# Designing a nanobody against YALI0D02453p

The target was YALI0D02453p from the yeast Yarrowia lipolytica. All structures and binding effects described here were predicted by computation, and none is an experimental result.

Target sequence: MGMIYIKQAQQEHTSTSQLPLIAGNNSYLGDLLNSDAPPDKQLSAGFFRQLKGEPLKYKYDYDEMKICVEGGMRVSDGTQTVDAKPGDIFYFHDGDEITFDTDDYALNFFVGLRPKGQV

Starting nanobody: QVQLQESGGGLVQAGGSLRLSCAVSGSGFSIYYAGWYRQAPGKQREFVASINRNGYTTYRDSVKGRFTISRDNAKNTVYLQMNSLKPEDTAVYYCNALLISIEHSGEATFYWGQGTQVTVSS

In silico complex, binder last:
Amino acid sequence: MGMIYIKQAQQEHTSTSQLPLIAGNNSYLGDLLNSDAPPDKQLSAGFFRQLKGEPLKYKYDYDEMKICVEGGMRVSDGTQTVDAKPGDIFYFHDGDEITFDTDDYALNFFVGLRPKGQV
Amino acid sequence: QVQLQESGGGLVQAGGSLRLSCAVSGSGFSIYYAGWYRQAPGKQREFVASINRNGYTTYRDSVKGRFTISRDNAKNTVYLQMNSLKPEDTAVYYCNALLISIEHSGEATFYWGQGTQVTVSS
Repeated sequence: MGMIYIKQAQQEHTSTSQLPLIAGNNSYLGDLLNSDAPPDKQLSAGFFRQLKGEPLKYKYDYDEMKICVEGGMRVSDGTQTVDAKPGDIFYFHDGDEITFDTDDYALNFFVGLRPKGQV
Repeated sequence: QVQLQESGGGLVQAGGSLRLSCAVSGSGFSIYYAGWYRQAPGKQREFVASINRNGYTTYRDSVKGRFTISRDNAKNTVYLQMNSLKPEDTAVYYCNALLISIEHSGEATFYWGQGTQVTVSS
């Protein structure tokens, strides 16, 4: 099997009507690509849209890398807080407790080592 | 146009069974991987089950042992067999899938179905 690609994924698959609401009324996240691997080796990739409102507190039980692609997001691990801008990349370790917040909105692409939908 | 069409929903008593189907309408695309989500009124849409290209499956803990996702590539269809149904399984069930183009190698797009109602009476 050759490479798989989704045209204009950031533009076409990231609205609040498409991404599942996972918390509050303002945290949306959905997988778009999942690898062919067994569940314990599966990569799941997709988009996370955070809107202004209640901060999302999230405990990772897997490793994930994330890039901010639109807007801006305040990211805290309890010891440091970063104002993420488009182009900033994060690595969240298994066991990290992260708070995501924003003054407007943020859109992020992520890849996590986890089965589809296990968020 | 290409669509995902769910079927097989309905009203069933607790302890009963239903089999949901999700089929690709139209030609030129096949299912690469698929999953099922569900949403009860006033609740968030939640993951239920997935099956990837190689047939590996993943389930929400509350449905393990009761629900089975499967696929029939010849029919371009994914199924959710739901056994030992409980009132808390009542929801609209949505399939989603990454569909891959048969003619344009590697080109894919992501679709949600329209949903099918499952109602489990006590």

Residues are numbered sequentially along each chain, without an antibody numbering scheme.

The starting design used all three binding loops. In CDR1, Tyr32 touched target Met1, Ile4 and Asp36, while Tyr33 lay against target Leu33 and Lys116. CDR2 followed the target loop from Ser35 to Pro39, and CDR3 paired with the backbone of target Tyr5. Framework residues Gln44, Phe47 and Trp112 added contacts around target Leu21, Lys116 and Pro20, respectively. Each round mutated the best nanobody so far, called the reference, and was compared with it.

## 1. Position 56

Tryptophan in place of Tyr56, in CDR2, was predicted to be neutral. Both rings rested on target Ala37, Pro38 and Pro39, so the larger one reached no new partner. Tyrosine stayed.

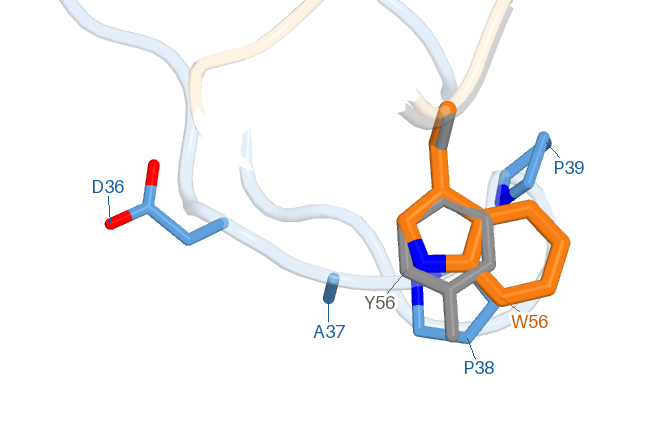
Tryptophan (orange) in place of Tyr56 (gray), with target Asp36 to Pro39 (blue). These views use one predicted model apiece and draw its polar contacts as dashes; only those that persist from model to model count as bonds in the text.

## 2. Position 56

Methionine in place of Tyr56 came out behind in the prediction and was dropped. It touched target Ala37 and Pro38 but missed Pro39, and binder Asn52 lost hydrogen bonds to the same loop. Aromatic faces stack well on prolines, which a flexible chain probably imitated poorly.

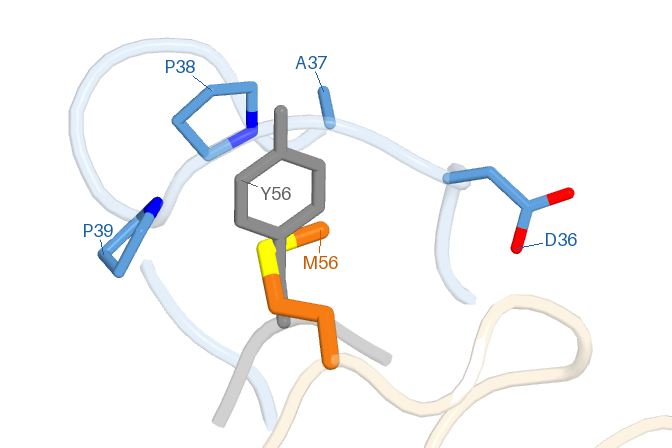
Methionine in place of Tyr56, beside target Asp36 to Pro39.

## 3. Positions 33, 100 and 105

This round put aspartate in place of Tyr33 in CDR1, with leucine in place of Ile100 and aspartate in place of Ser105 in CDR3. The combination was predicted to be beneficial and became the reference.

Asp33 traded the tyrosine's contacts with target Leu32, Leu33 and Lys116 for a hydrogen bond to the backbone of target Asn34. Leu100 preserved contact with target Met1 and Ile4, and position 105 still only grazed target Tyr5. Binder Asn96 gained a hydrogen bond to target Lys116, and binder Leu98 reached target Leu33. Removing the ring may have let these neighbours settle closer, but no mutation was tested alone.

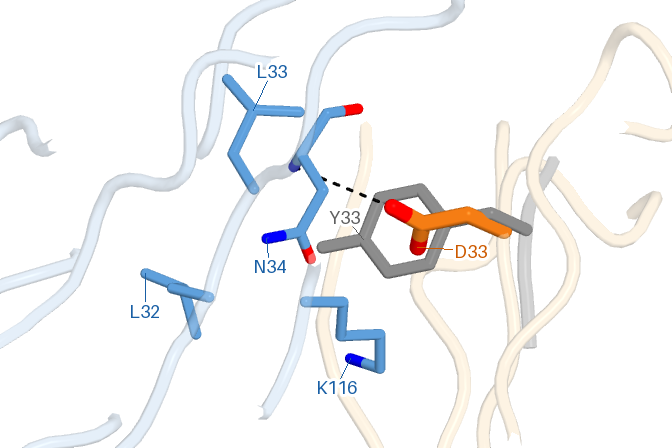
Aspartate in place of Tyr33, with target Leu32, Leu33, Asn34 and Lys116.

## 4. Positions 53 and 98

With serine in place of Arg53 in CDR2 and phenylalanine in place of Leu98 in CDR3, the design came out far behind in the prediction and was discarded. It could not be placed reliably on the target. Arg53 had formed a salt bridge with target Asp36, and Leu98 had fitted against target Ile6 and Leu33. Lost charge pairing, crowding by the ring, or both could have been responsible.

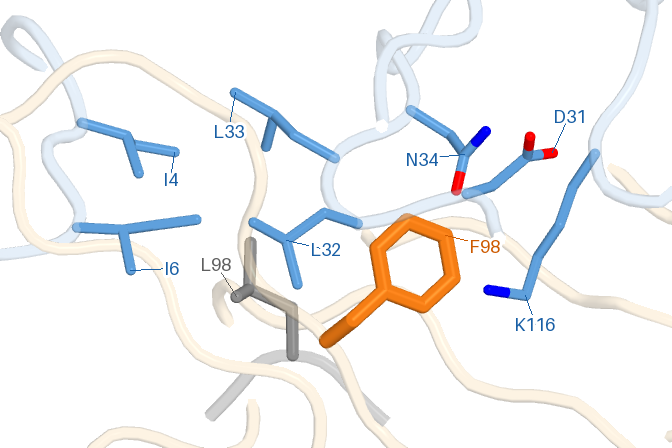
Phenylalanine in place of Leu98, laid onto the earlier design's pose near target Ile6, Leu33 and Lys116.

## 5. Position 35

Phenylalanine in place of Gly35, in CDR1, was predicted to be deleterious. Where glycine had scarcely reached target Lys116, the ring pressed on both that lysine and target Asp31. Binder Asp33 gained a salt bridge to the lysine, but hydrogen bonds to the backbone of target Asn34 and Ser35 disappeared. The added bulk seemed to displace existing contacts, and glycine was retained.

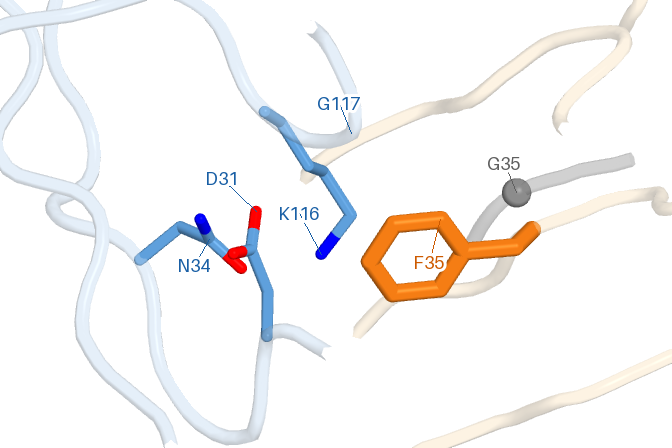
Phenylalanine in place of Gly35, with target Asp31, Asn34, Lys116 and Gly117.

## 6. Position 110

Proline in place of Phe110, in CDR3, came out ahead in the prediction and was carried forward. It kept contact with target His13 but gave up target Leu32, while binder Asp33, Asn52 and Asn96 lost hydrogen bonding. These losses did not explain the gain. Proline restricts the backbone and may have favored a suitable loop shape.

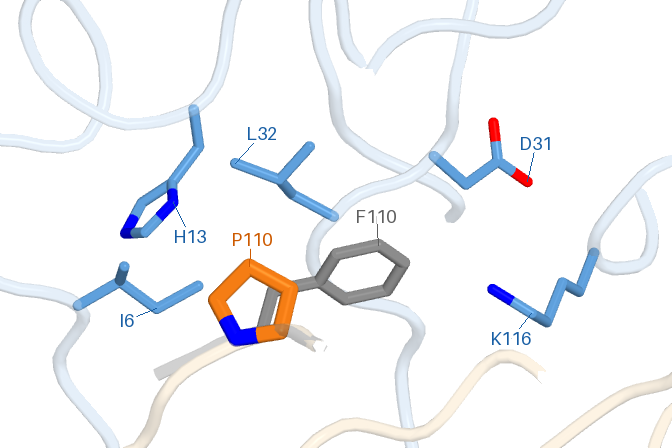
Proline in place of Phe110, near target Ile6, His13 and Leu32.

## 7. Positions 56, 106 and 110

Lysine in place of Tyr56 in CDR2 was combined with valine in place of Gly106 and threonine in place of Pro110 in CDR3. The set was predicted to be strongly deleterious and was not kept. No trustworthy arrangement of the complex emerged. The mutations removed the ring covering the target's prolines, the flexible glycine paired with target Tyr5 and the proline against target His13, and any of these might have mattered.

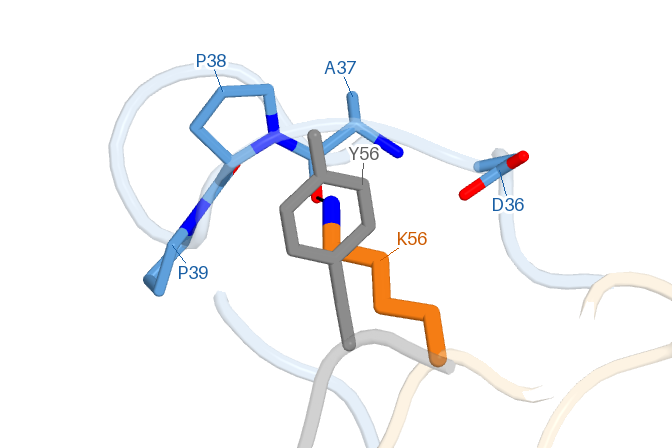
Lysine in place of Tyr56, with target Asp36 to Pro39.

## 8. Position 103

Valine in place of Glu103, in CDR3, came out level in the prediction. Neither residue held a lasting contact with the target, which probably explained why removing the charge mattered little. The reference was unchanged.

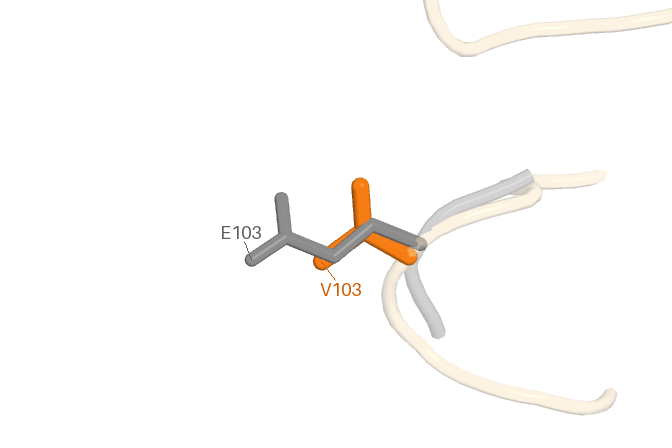
Valine in place of Glu103, with no target residue near enough to draw.

## 9. Positions 52, 58 and 108

CDR2 received serine in place of Asn52 and leucine in place of Thr58, and CDR3 received serine in place of Ala108. This variant fell far behind in the prediction and was set aside.

Asn52 had hydrogen-bonded to the backbone of target Asp36 and Ala37, whereas the shorter serine bonded only to Asp36. Binder Tyr32 also lost its bond to that aspartate. Leu58 kept target Pro115 but exchanged Gln118 for Pro39 and Lys116, and Ser108 maintained the backbone pairing with target Tyr5. Disturbed hydrogen bonding around target Asp36 was a plausible cause, though the mutations' effects could not be separated.

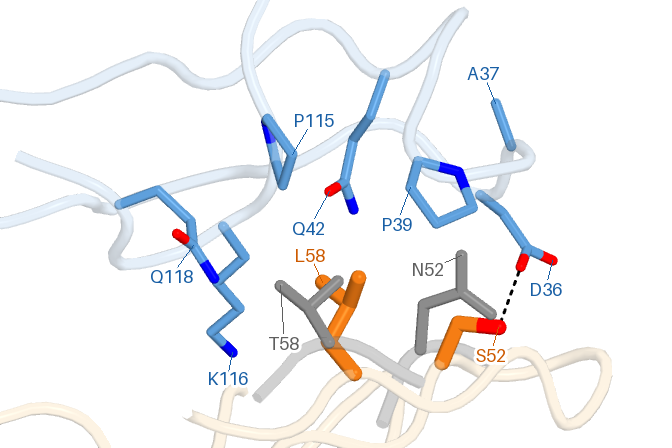
Leucine in place of Thr58 and serine in place of Asn52, near target Asp36, Ala37, Pro39, Pro115 and Gln118.

## 10. Position 56

The prediction put valine in place of Tyr56 behind the reference, so tyrosine remained. The short, branched side chain only brushed target Pro39, where the ring had covered Ala37 to Pro39. Together with tryptophan and methionine, this suggested that the site called for a broad aromatic face, beyond simple hydrophobicity.

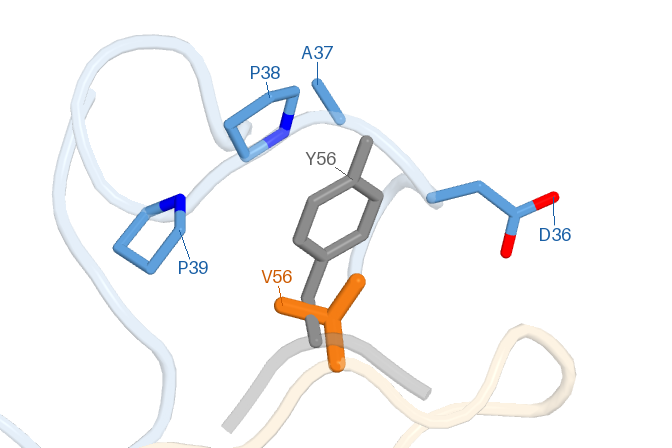
Valine in place of Tyr56, beside target Asp36 to Pro39.

## 11. Position 109

Tyrosine in place of Thr109, in CDR3, was predicted to be neutral and was not adopted. Threonine had only skimmed target His13, and the ring found no steady partner. Binder Pro110 picked up target Leu32 without evident benefit.

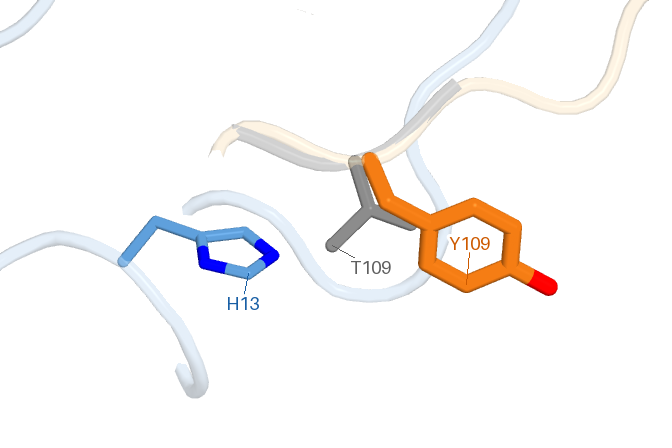
Tyrosine in place of Thr109, with target His13.

## 12. Position 100

With tyrosine in place of Leu100, in CDR3, the design came out about even in the prediction. Leucine touched target Ile4 in the reference, and tyrosine also reached target Met1. The site apparently tolerated extra bulk without rewarding it, and leucine stayed.

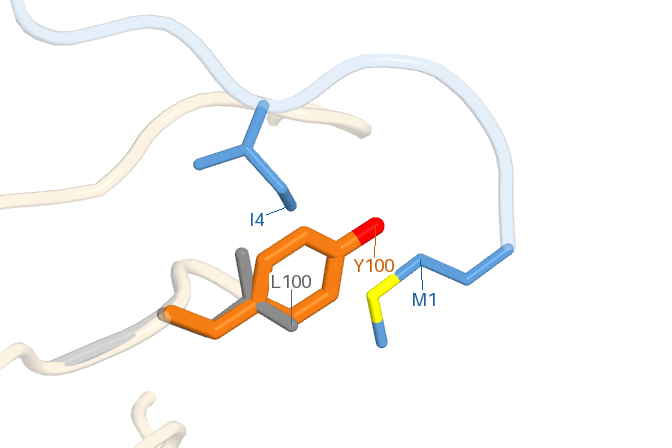
Tyrosine in place of Leu100, with target Met1 and Ile4.

## 13. Position 106

Tyrosine in place of Gly106, in CDR3, was predicted to be deleterious and was dropped. The backbone bond to target Tyr5 survived, and the ring lay against target Met3 and Tyr5, but binder Glu107 lost its packing on Tyr5. The ring may have competed with its neighbour, or the loop may have needed glycine's flexibility.

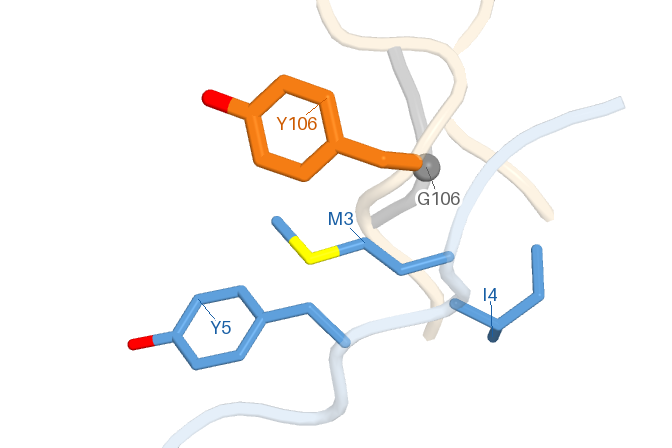
Tyrosine in place of Gly106, with target Met3, Ile4 and Tyr5.

## 14. Positions 32 and 58

Asparagine in place of Tyr32 in CDR1, together with serine in place of Thr58 in CDR2, came out ahead in the prediction and gave the new reference.

Tyr32 had contacted target Ile4 and hydrogen-bonded to target Asp36, whereas Asn32 hardly touched the surface. Next door, binder Asp33 gained packing on target Asn34 and a salt bridge with target Lys116. Ser58 stayed against target Pro115 and replaced packing on Gln118 with a hydrogen bond. Smaller side chains may have allowed better polar pairing, though neither mutation could be credited alone.

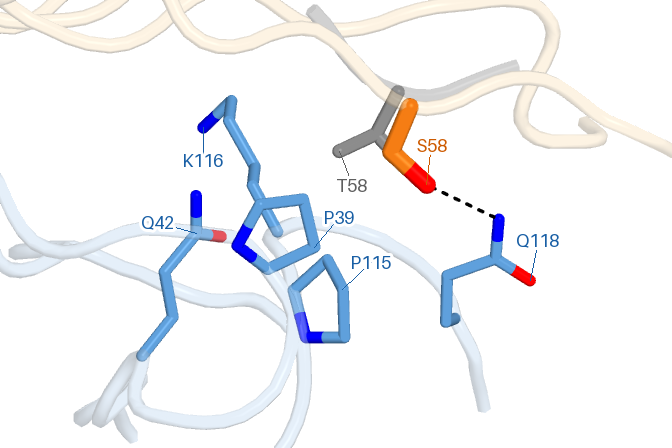
Serine in place of Thr58, near target Pro115, Lys116 and Gln118.

## 15. Positions 33, 58 and 108

Tyrosine in place of Asp33, valine in place of Ser58 and proline in place of Ala108, one in each CDR, were together predicted to be deleterious. The reference stood.

The nanobody sat differently: Tyr33 met target Leu21 to Gly24, Val58 met target Gly24 and Glu54, and Pro108 met target Gly117. The old residues' bonds to target Lys116, Gln118 and Tyr5 were gone. Tyrosine lacks the charge, valine the hydroxyl and proline the backbone amide hydrogen, so each could have encouraged the shift.

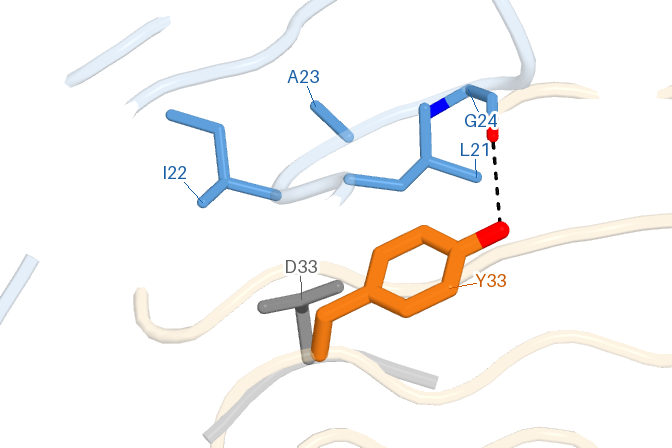
Tyrosine in place of Asp33, with the old binder laid onto the new pose beside target Leu21 to Gly24.

## The resulting design and the target's preferences

The best design came from round 14 and carried Asn32, Asp33, Ser58, Leu100, Asp105 and Pro110. It came out far ahead of the start in the prediction, with a confidently modelled interface.

Final sequence: QVQLQESGGGLVQAGGSLRLSCAVSGSGFSINDAGWYRQAPGKQREFVASINRNGYTSYRDSVKGRFTISRDNAKNTVYLQMNSLKPEDTAVYYCNALLLSIEHDGEATPYWGQGTQVTVSS

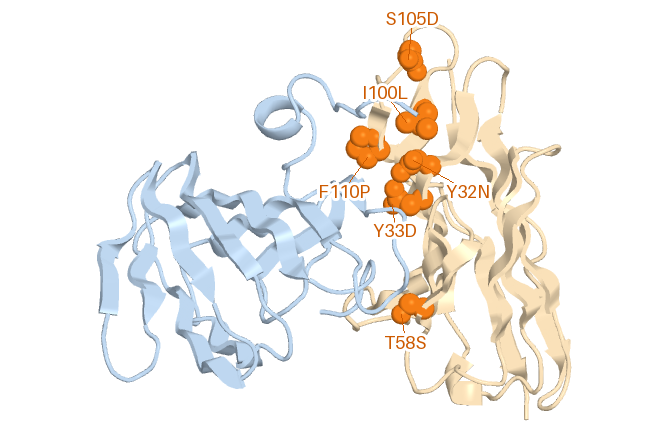
The final complex, with the target pale blue, the binder pale orange and side chains that differ from the start as orange spheres.

Along the target's Ser35 to Pro39 loop, the predictions favored an aromatic residue at binder position 56, with Asn52 and Asn54 bonding to the backbone and Arg53 beside target Asp36. Around target Lys116 and Gln118, they favored small or polar binder residues: Asp33, Gly35, Ser58 and Asn96. In CDR3, the preferred design had leucines at 98 and 100 against hydrophobic target side chains, Gly106 and Ala108 pairing with target Tyr5, Glu107 opposite target Lys7, and proline at 110. Evidence was most direct for positions 35, 56, 106 and 110, where single mutations changed the outcome.

The predictions argued against losing the ring at 56, putting bulky rings at 35 or 106 and, less certainly, disturbing the polar network around target Asp36. Added contact alone was a poor guide, since larger side chains repeatedly touched more of the target without improving predicted binding.